Side-chain swaps in a nanobody against a Helicobacter beta-lactamase

The target is a beta-lactamase, or possibly one domain of it, from Helicobacter sp. MIT 01-3238, and the starting design is a 120-residue nanobody. All structures and binding changes described here are computed predictions, not experimental observations.

Target sequence: MLEKACNDKKDKEIQAATCNVLGGVYLKGKGIFGAGKGVYQNYKKAYEYFKKSCDEIEAQNSQFGCFHLGYLHAQGKGTRQNSYLAKEYYGKACDMGNQGACNIYKDMQ

Starting nanobody: EVQLVESGGGLVQPGGSLRLSCAASGFTSSIAAMAWFRQAPGKEREFVAESVLGGILGYGASVVGRFTMSRDDSKNTVYLQMNSLRAEDTAVYYCAALSLSNPTFDYDYWGQGTLVTVSS

Modelled complex:
């Protein structure tokens, strides 16, 4: 269900939001569908789904994918830790109106 | 500011039914999921049900087949229909919401809870 919606190009806002949720599922290693049915945590898959969300530049919901990519780069999850790339993705999310990303961006050196 | 208000709790006999409501206010369109959790005295908080992106439903194993979650988008309200209630369903039931921008994907907004007591 979520994977189909994340790959469905019919509504870019839904696609961007859904891909962000799928990224979260793999980040936690337990489904947002509750603790009774989980996937194994997989940071590389989380990264891929957050990137799909972030790359939907026409969708306002892509700001959340970009925010989460900033988080993964900052923590070195699914990618080598890189504070420069983390700041770049937080800045991208901030430019799209994500206030949380703006606050983080300002605090980074 | 985001606020979640639960209602509908009470005392009910085993085998009975209750319907809980959770009204949400102060939200923008940034909510990824809404959920019900419960906590019985002396136990850890337990996942009950969730509605992801307004329509994708999930249930905890202890309640599947007995509880049904639904949502009214026009009222920003979620419901939990609880049927075939048992003594072990006695708990405080909490409504929760998850923002799309939460970096750890933990539910970050919580209501005050409504007590459900299942007892003869």
């Amino acid at each position: 269900m979520l994977e189909k919606a994340c790959n469905d190009k019919k509504d870019k806002e839904i696609q961007a939001a859904t891909c962000n949720v799928l990224g979260g599922v793999y980040l936690k290693g337990k489904g947002i569908f509750g603790a009774g049915k989980g996937v194994y945590q997989n940071y590389k898959k989380a990264y891929e789904y957050f990137k799909k969300s972030c790359d939907e530049i026409e969708a306002q919901n892509s700001q959340f994918g970009c925010f989460h990519l900033g988080y993964l780069h900052a923590q070195g999850k699914g990618t080598r830790q890189n504070s420069y790339l983390a700041k770049e993705y937080y800045g991208k999310a901030c430019d799209m109106g994500n206030q949380g990303a703006c606050n983080i961006y300002k605090d980074m050196q | 500011e985001v606020q979640l208000v639960e209602s509908g709790g009470g005392l009910v006999q085993p085998g009975g039914s209750l319907r809980l409501s959770c009204a949400a206010s102060g939200f923008t369109s940034s909510i990824a999921a809404m959920a019900w959790f419960r906590q019985a005295p002396g136990k850890e908080r337990e996942f009950v049900a969730e509605s992801v992106l307004g329509g994708i439903l999930g249930y905890g194993a202890s309640v599947v087949g007995r509880f049904t979650m639904s949502r009214d988008d026009s009222k920003n309200t979620v419901y939990l229909q609880m049927n075939s209630l048992r003594a072990e369903d006695t708990a405080v039931y909490y409504c929760a919401a998850l923002s799309l921008s939460n970096p750890t994907f933990d539910y970050d907004y919580w209501g005050q809870g409504t007590l459900v007591t299942v007892s003869s």

Residues are numbered sequentially along each chain, not by an antibody scheme. The nanobody's CDR3 lies across a largely helical target surface that includes N20, K28, F64, H68 and Y71. CDR2 reaches the target's M1, L2, T18, V21 and F33, while framework residue F47 rests against the target loop at F33 and G34. Every swap is in the nanobody, and each variant is compared with the parent, the best design up to that point.

What do F105H and D106Q do together? In CDR3, F105 nestles among the target's N20, G24, K28, I32, F50 and H68, and D106 forms a salt bridge with target K28.

Result: The pair is predicted to destabilize the complex, and no reliable pose emerges. Histidine is more polar than phenylalanine and glutamine lacks aspartate's charge, so either swap could be responsible.

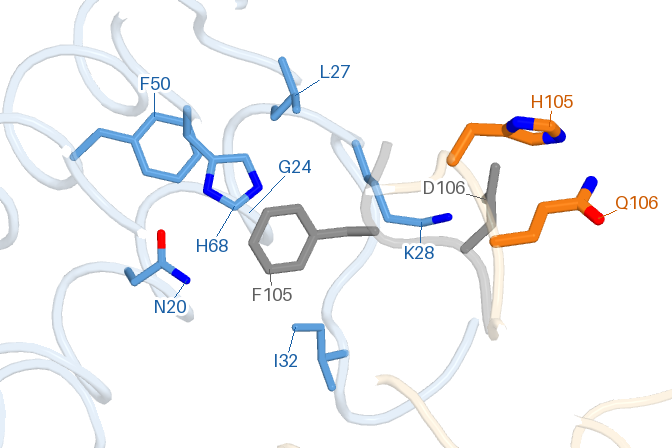
F105H and D106Q overlaid on the parent's pose near target K28, I32 and H68, with old side chains gray, new ones orange and target residues blue. The close-ups each come from a single predicted structure, whose polar contacts are dashed; the text goes by what most predictions agree on, which may be fewer bonds.

How does L100W fare with F105Q? L100, also in CDR3, touches target F64 and hydrogen-bonds through its backbone to target N20, while F105 occupies the site just described.

Result: The model predicts a less stable complex and cannot place the nanobody with confidence. Added bulk at 100 and the loss of a ring at 105 are both plausible causes.

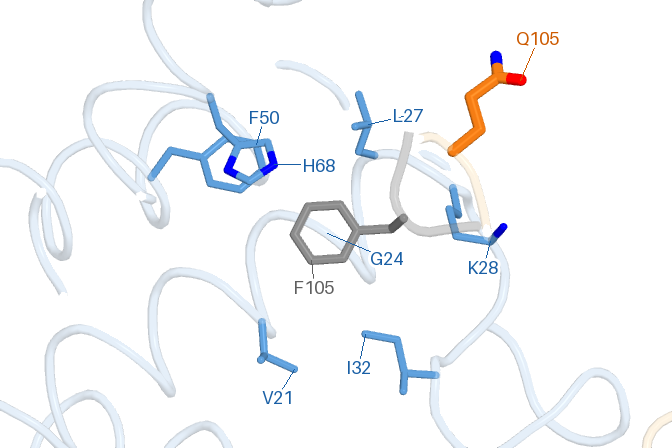
F105Q overlaid on the parent's pose, among target G24, L27, I32 and F50.

What follows from E50L? The CDR2 glutamate lies against the ring of target F33.

Result: Predicted stability falls, and the pose is uncertain. Leucine might seem a natural partner for an aromatic ring, but the glutamate's polar end may matter beside this loop.

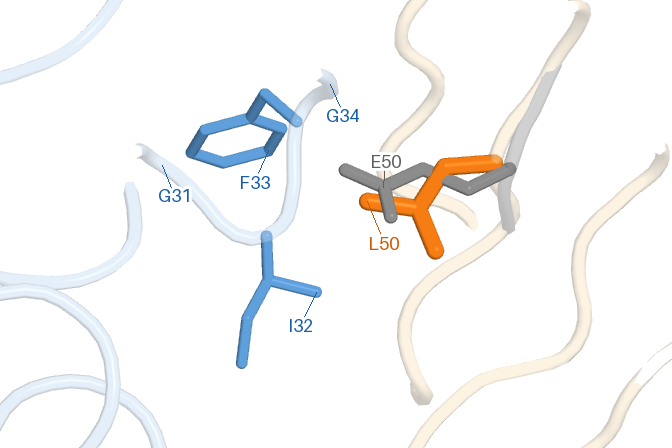
E50L overlaid on the parent's pose, beside target F33 and G34.

What happens when V52I joins L100W? V52 in CDR2 only grazes target L2 and V21, and L100 meets target N20 and F64.

Result: This variant is predicted to destabilize the complex, with no dependable pose. Both side chains grow, so crowding is possible, but their effects cannot be separated.

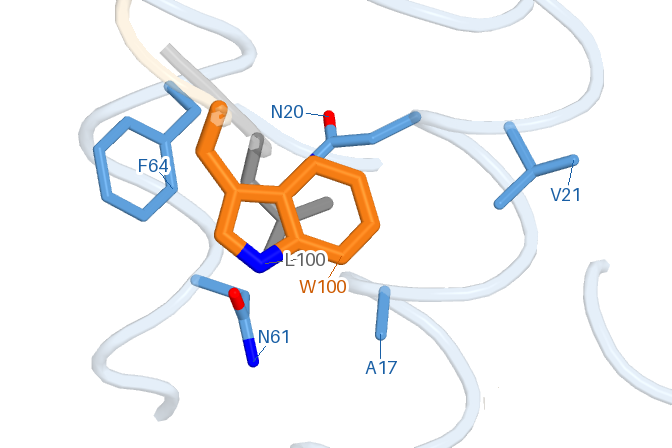
L100W near target A17, N20, V21 and F64.

And L100W alone? The swap replaces the leucine beside target N20 and F64 with a double ring.

Result: By itself it lowers predicted stability and leaves the pose unresolved. The site probably suits leucine's shape better than a broad, rigid indole. This swap could also account for the earlier variants that contain it.

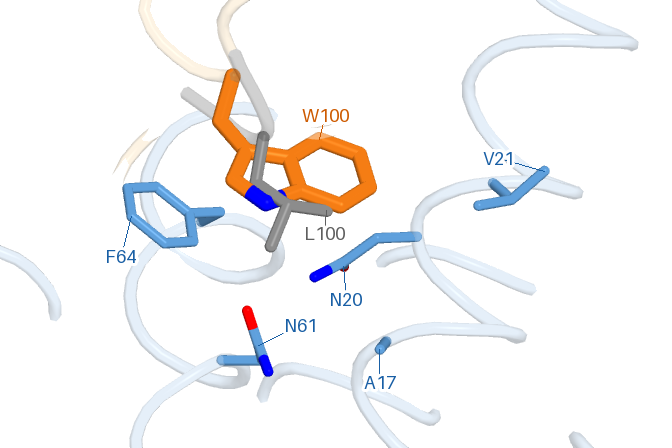
L100W with target N20, N61 and F64.

What about V52I with F105N? V52 lightly brushes target L2 and V21, while F105 spans the surface from target G24 to H68.

Result: The complex is predicted to be destabilized, and its geometry is in doubt. A small amide probably covers that surface poorly, although V52I may contribute.

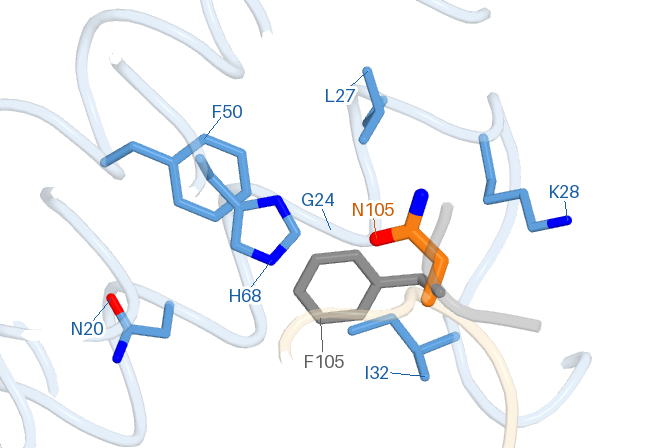
F105N among target G24, K28, I32, F50 and H68.

What is the effect of D106S? The aspartate pairs with the positive charge of target K28.

Result: Destabilization is predicted, again without a trustworthy pose. Serine is short and neutral and cannot form a salt bridge, which suggests that the charge pair helps hold CDR3 in place.

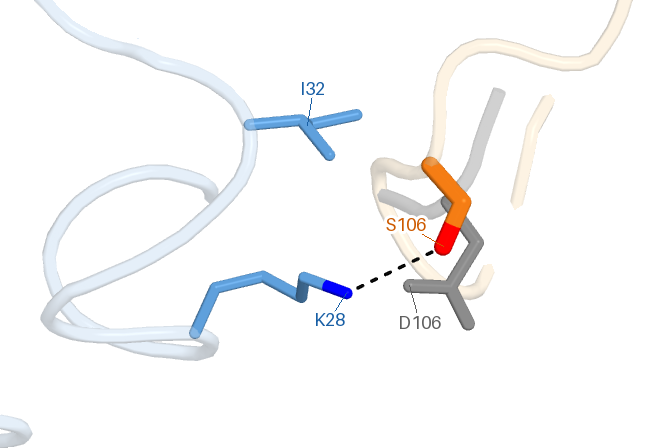
D106S beside target K28 and I32.

How do L53D and P103Y affect the complex? L53 in CDR2 rests on target T18 and V21, and P103 in CDR3 meets target F67 and Y71.

Result: They are predicted to destabilize it, and no convincing pose is found. A charge may be unwelcome against the valine, or tyrosine may be too large for its site.

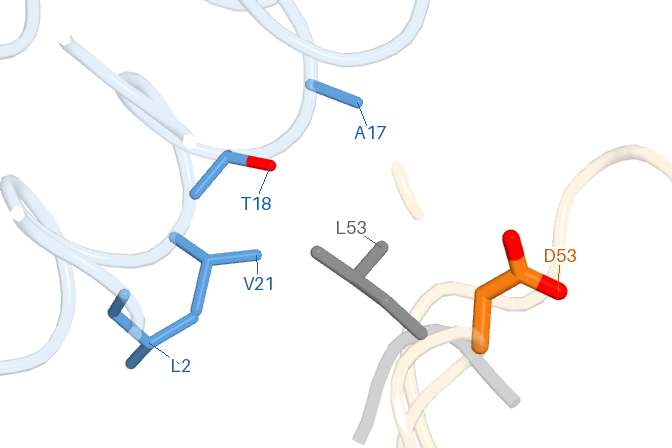
L53D overlaid on the parent's pose, near target A17, T18 and V21.

What does E50F do? It puts an aromatic ring where the glutamate touches target F33.

Result: The prediction is a less stable complex with an unsettled pose. Both leucine and phenylalanine fare worse than glutamate, hinting that this position needs polarity as well as surface contact.

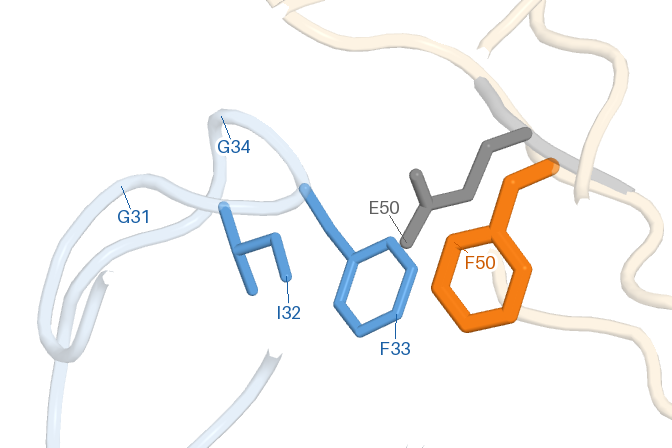
E50F beside target I32, F33 and G34.

What comes of combining G58N and P103L? G58 in CDR2 has no consistent contact with the target, and P103 sits against target F67 and Y71.

Result: The combination is predicted to stabilize the complex and becomes the parent. L103 keeps both aromatic partners, N58 just brushes target A35, and F105 trades target N20 for L27. Leucine may fit the rings better or let the loop relax, but the credit cannot be assigned to either swap.

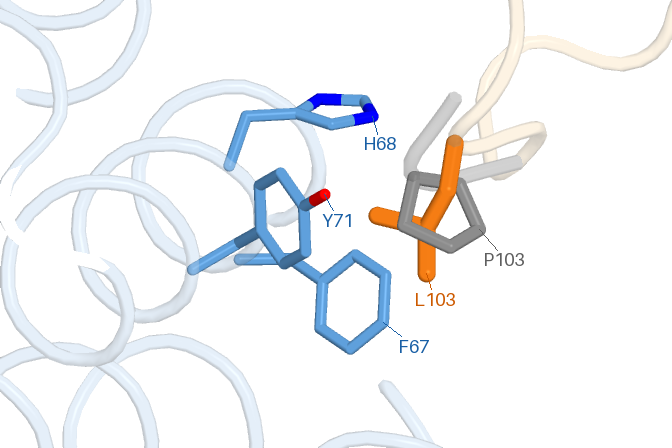
P103L with target F67, H68 and Y71.

How does L100R fare? In this parent, L100 touches target A17 and F64 and keeps its backbone hydrogen bond to target N20.

Result: It is predicted to destabilize the complex strongly, and the nanobody has no reliable placement. Arginine is long and charged; together with the tryptophan result, this suggests a site suited to a medium-sized nonpolar side chain.

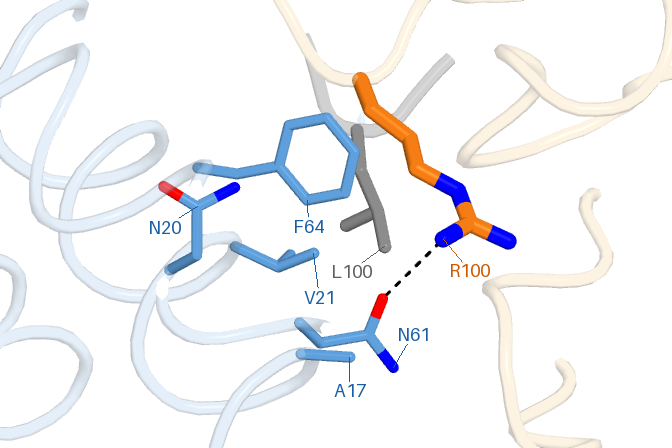
L100R near target A17, N20 and F64.

What do S101N and N102S do? In CDR3, S101 touches target F64, and the backbone of N102 hydrogen-bonds to target H68.

Result: Predicted stability rises, and both swaps pass into the new parent. N101 reaches target F67 as well as F64 and hydrogen-bonds to target N98. S102 retains the bond to H68, which needs only the backbone. The longer reach at 101 is a plausible explanation, though neither swap is tried alone.

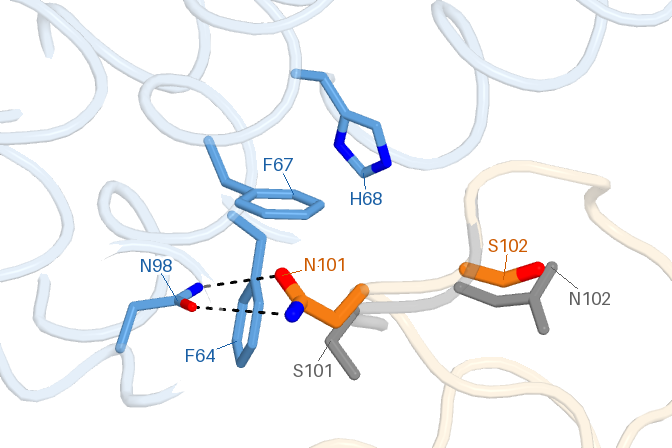
S101N and N102S with target F64, F67, H68 and N98.

What is the outcome of G55F? This CDR2 glycine makes no lasting contact with the target.

Result: The swap is predicted to stabilize the complex and is carried forward. F55 lies against target A5, and L53 regains contact with target T18 and V21, although F105 loses a backbone hydrogen bond to target K28. The ring probably extends the nonpolar surface that CDR2 covers.

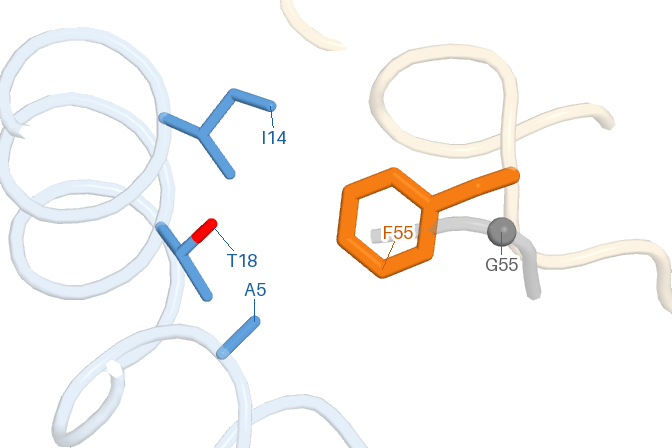
G55F near target A5, I14 and T18.

How do L98P and L100I play out? The nanobody's L98, in CDR3, leans on target F33, while L100 contacts target A17, N20 and F64.

Result: A large destabilization is predicted. P98 still touches F33, now joined by the nanobody's Y107. I100 keeps F64 but loses A17 and the bond to N20, and N101 slips off F64. Proline's rigidity or isoleucine's branching near the backbone may distort the loop.

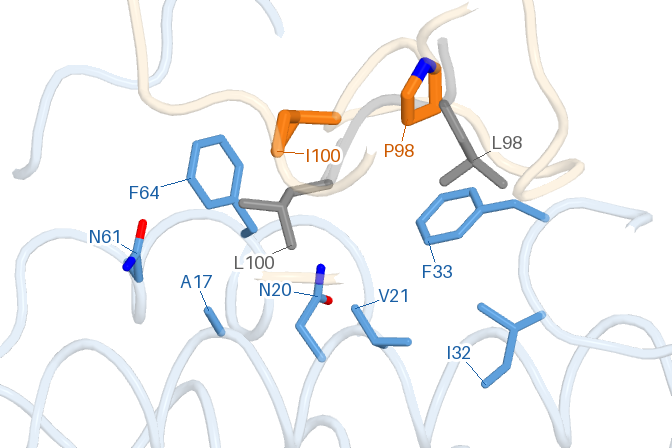
L98P and L100I with target A17, N20, F33 and F64.

What happens with A32L and L53D? A32 in CDR1 only skims target V21, and L53 covers target A17, T18 and V21.

Result: Predicted stability drops sharply. L32 settles against V21, but D53 keeps only a faint touch on A17. The nanobody's S30, F55 and L100 lose target F64, A5 and A17, respectively. Aspartate probably suits this largely nonpolar patch poorly, though the larger L32 could also displace its neighbors.

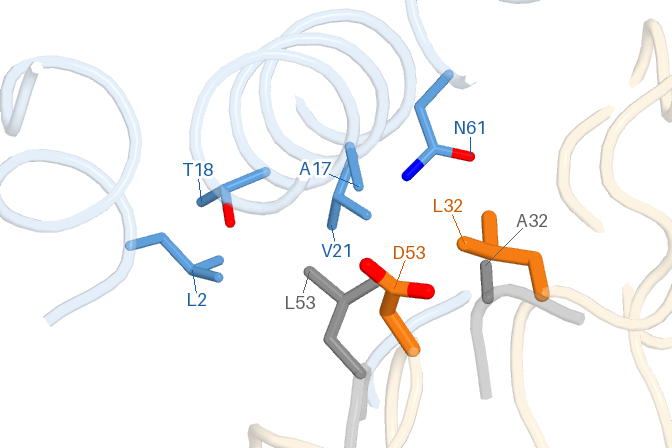
A32L and L53D near target A17, T18 and V21.

What about F105L with D106E? F105 now contacts target G24, L27, I32, F50 and H68, and D106 pairs with target K28.

Result: These swaps are predicted to destabilize the complex substantially. L105 touches G24, K28 and I32 but loses L27, F50 and H68. E106 keeps the negative charge yet finds no steady partner. Preserving the type of chemistry seems insufficient when side-chain size changes.

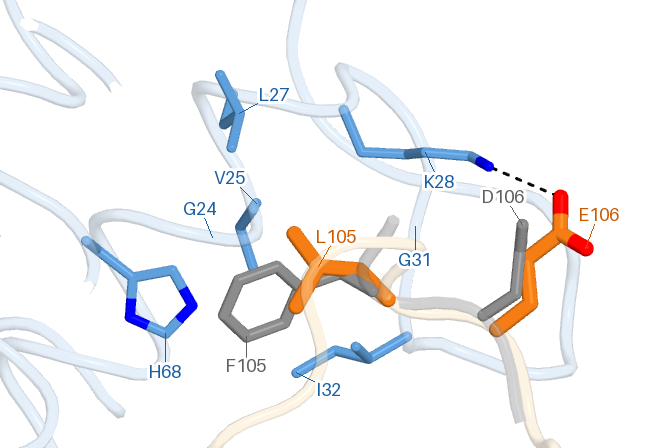
F105L and D106E with target G24, L27, K28, I32 and H68.

How does F105L fare with S30A? S30 in CDR1 touches target F64, and F105 bridges target G24, L27, I32, F50 and H68.

Result: The modelled complex is much less stable. A30 retains F64 and L103 gains target H68, but L105 touches only target G24 and K28, and the D106 salt bridge disappears. The missing ring is the likelier cause, perhaps because it also positions D106, although S30A is not ruled out.

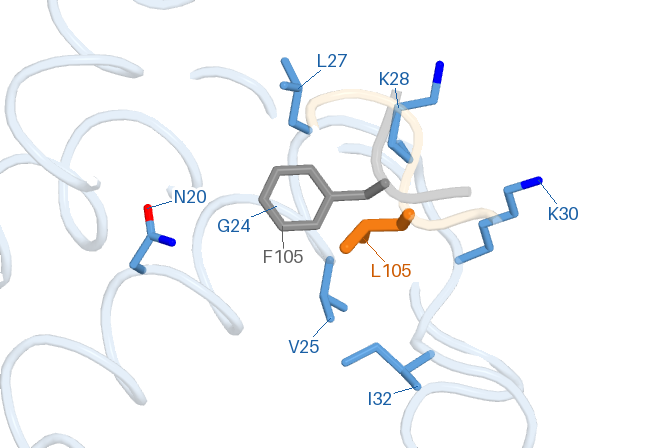
F105L near target G24, L27, K28 and I32.

What does L98P do alone? The nanobody's leucine lies against target F33.

Result: It is predicted to destabilize the complex markedly. P98 has no steady contact, and the nanobody's S30, L53 and L100 lose target F64, V21 and A17, respectively. Since the F33 contact survives in the other proline variant, which also fares poorly, a change in loop shape is the more consistent explanation.

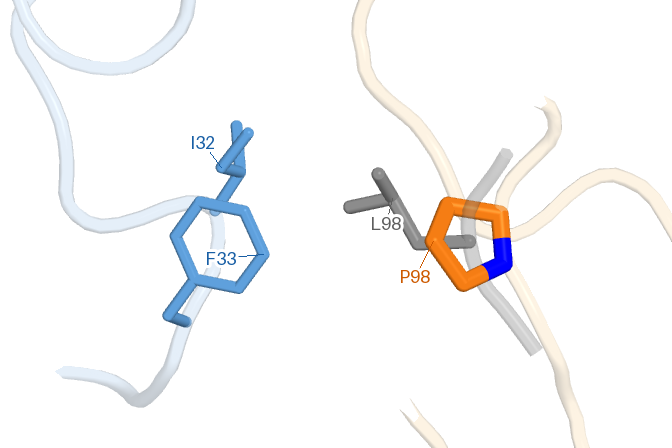
L98P beside target I32 and F33.

The best design overall carries G55F, G58N, S101N, N102S and P103L. It is predicted to form a far more stable complex than the starting design, and its interface is modelled with confidence.

Final nanobody: EVQLVESGGGLVQPGGSLRLSCAASGFTSSIAAMAWFRQAPGKEREFVAESVLGFILNYGASVVGRFTMSRDDSKNTVYLQMNSLRAEDTAVYYCAALSLNSLTFDYDYWGQGTLVTVSS

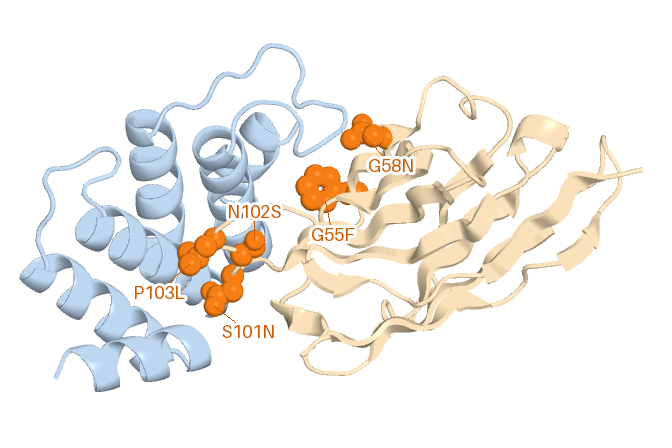
The final complex, with the target pale blue, the nanobody pale orange and the side chains that differ from the start shown as orange spheres.

For this target, the predictions favor nonpolar coverage held in place by specific polar contacts. In CDR3, they favor phenylalanine at 105 against target G24, L27, I32, F50 and H68, and aspartate at 106 for target K28. Leucine suits 98 beside target F33, 100 between target A17 and F64, and 103 against target F67 and Y71. Asparagine at 101 reaches target N98, while the backbone at 100 and 102 bonds to target N20 and H68.

In CDR2, the favored design keeps L53 on target A17, T18 and V21, F55 on target A5, and I56 on target M1 and L2. V52 and E50 meet target F33, and E50 also hydrogen-bonds to the backbone of target G34, which neither nonpolar replacement could do with its side chain.

The predictions argue against leucine or phenylalanine at 50, proline at 98, tryptophan or arginine at 100, and serine at 106. They also disfavor aspartate at 53 and smaller or more polar side chains at 105, though that evidence comes only from paired swaps.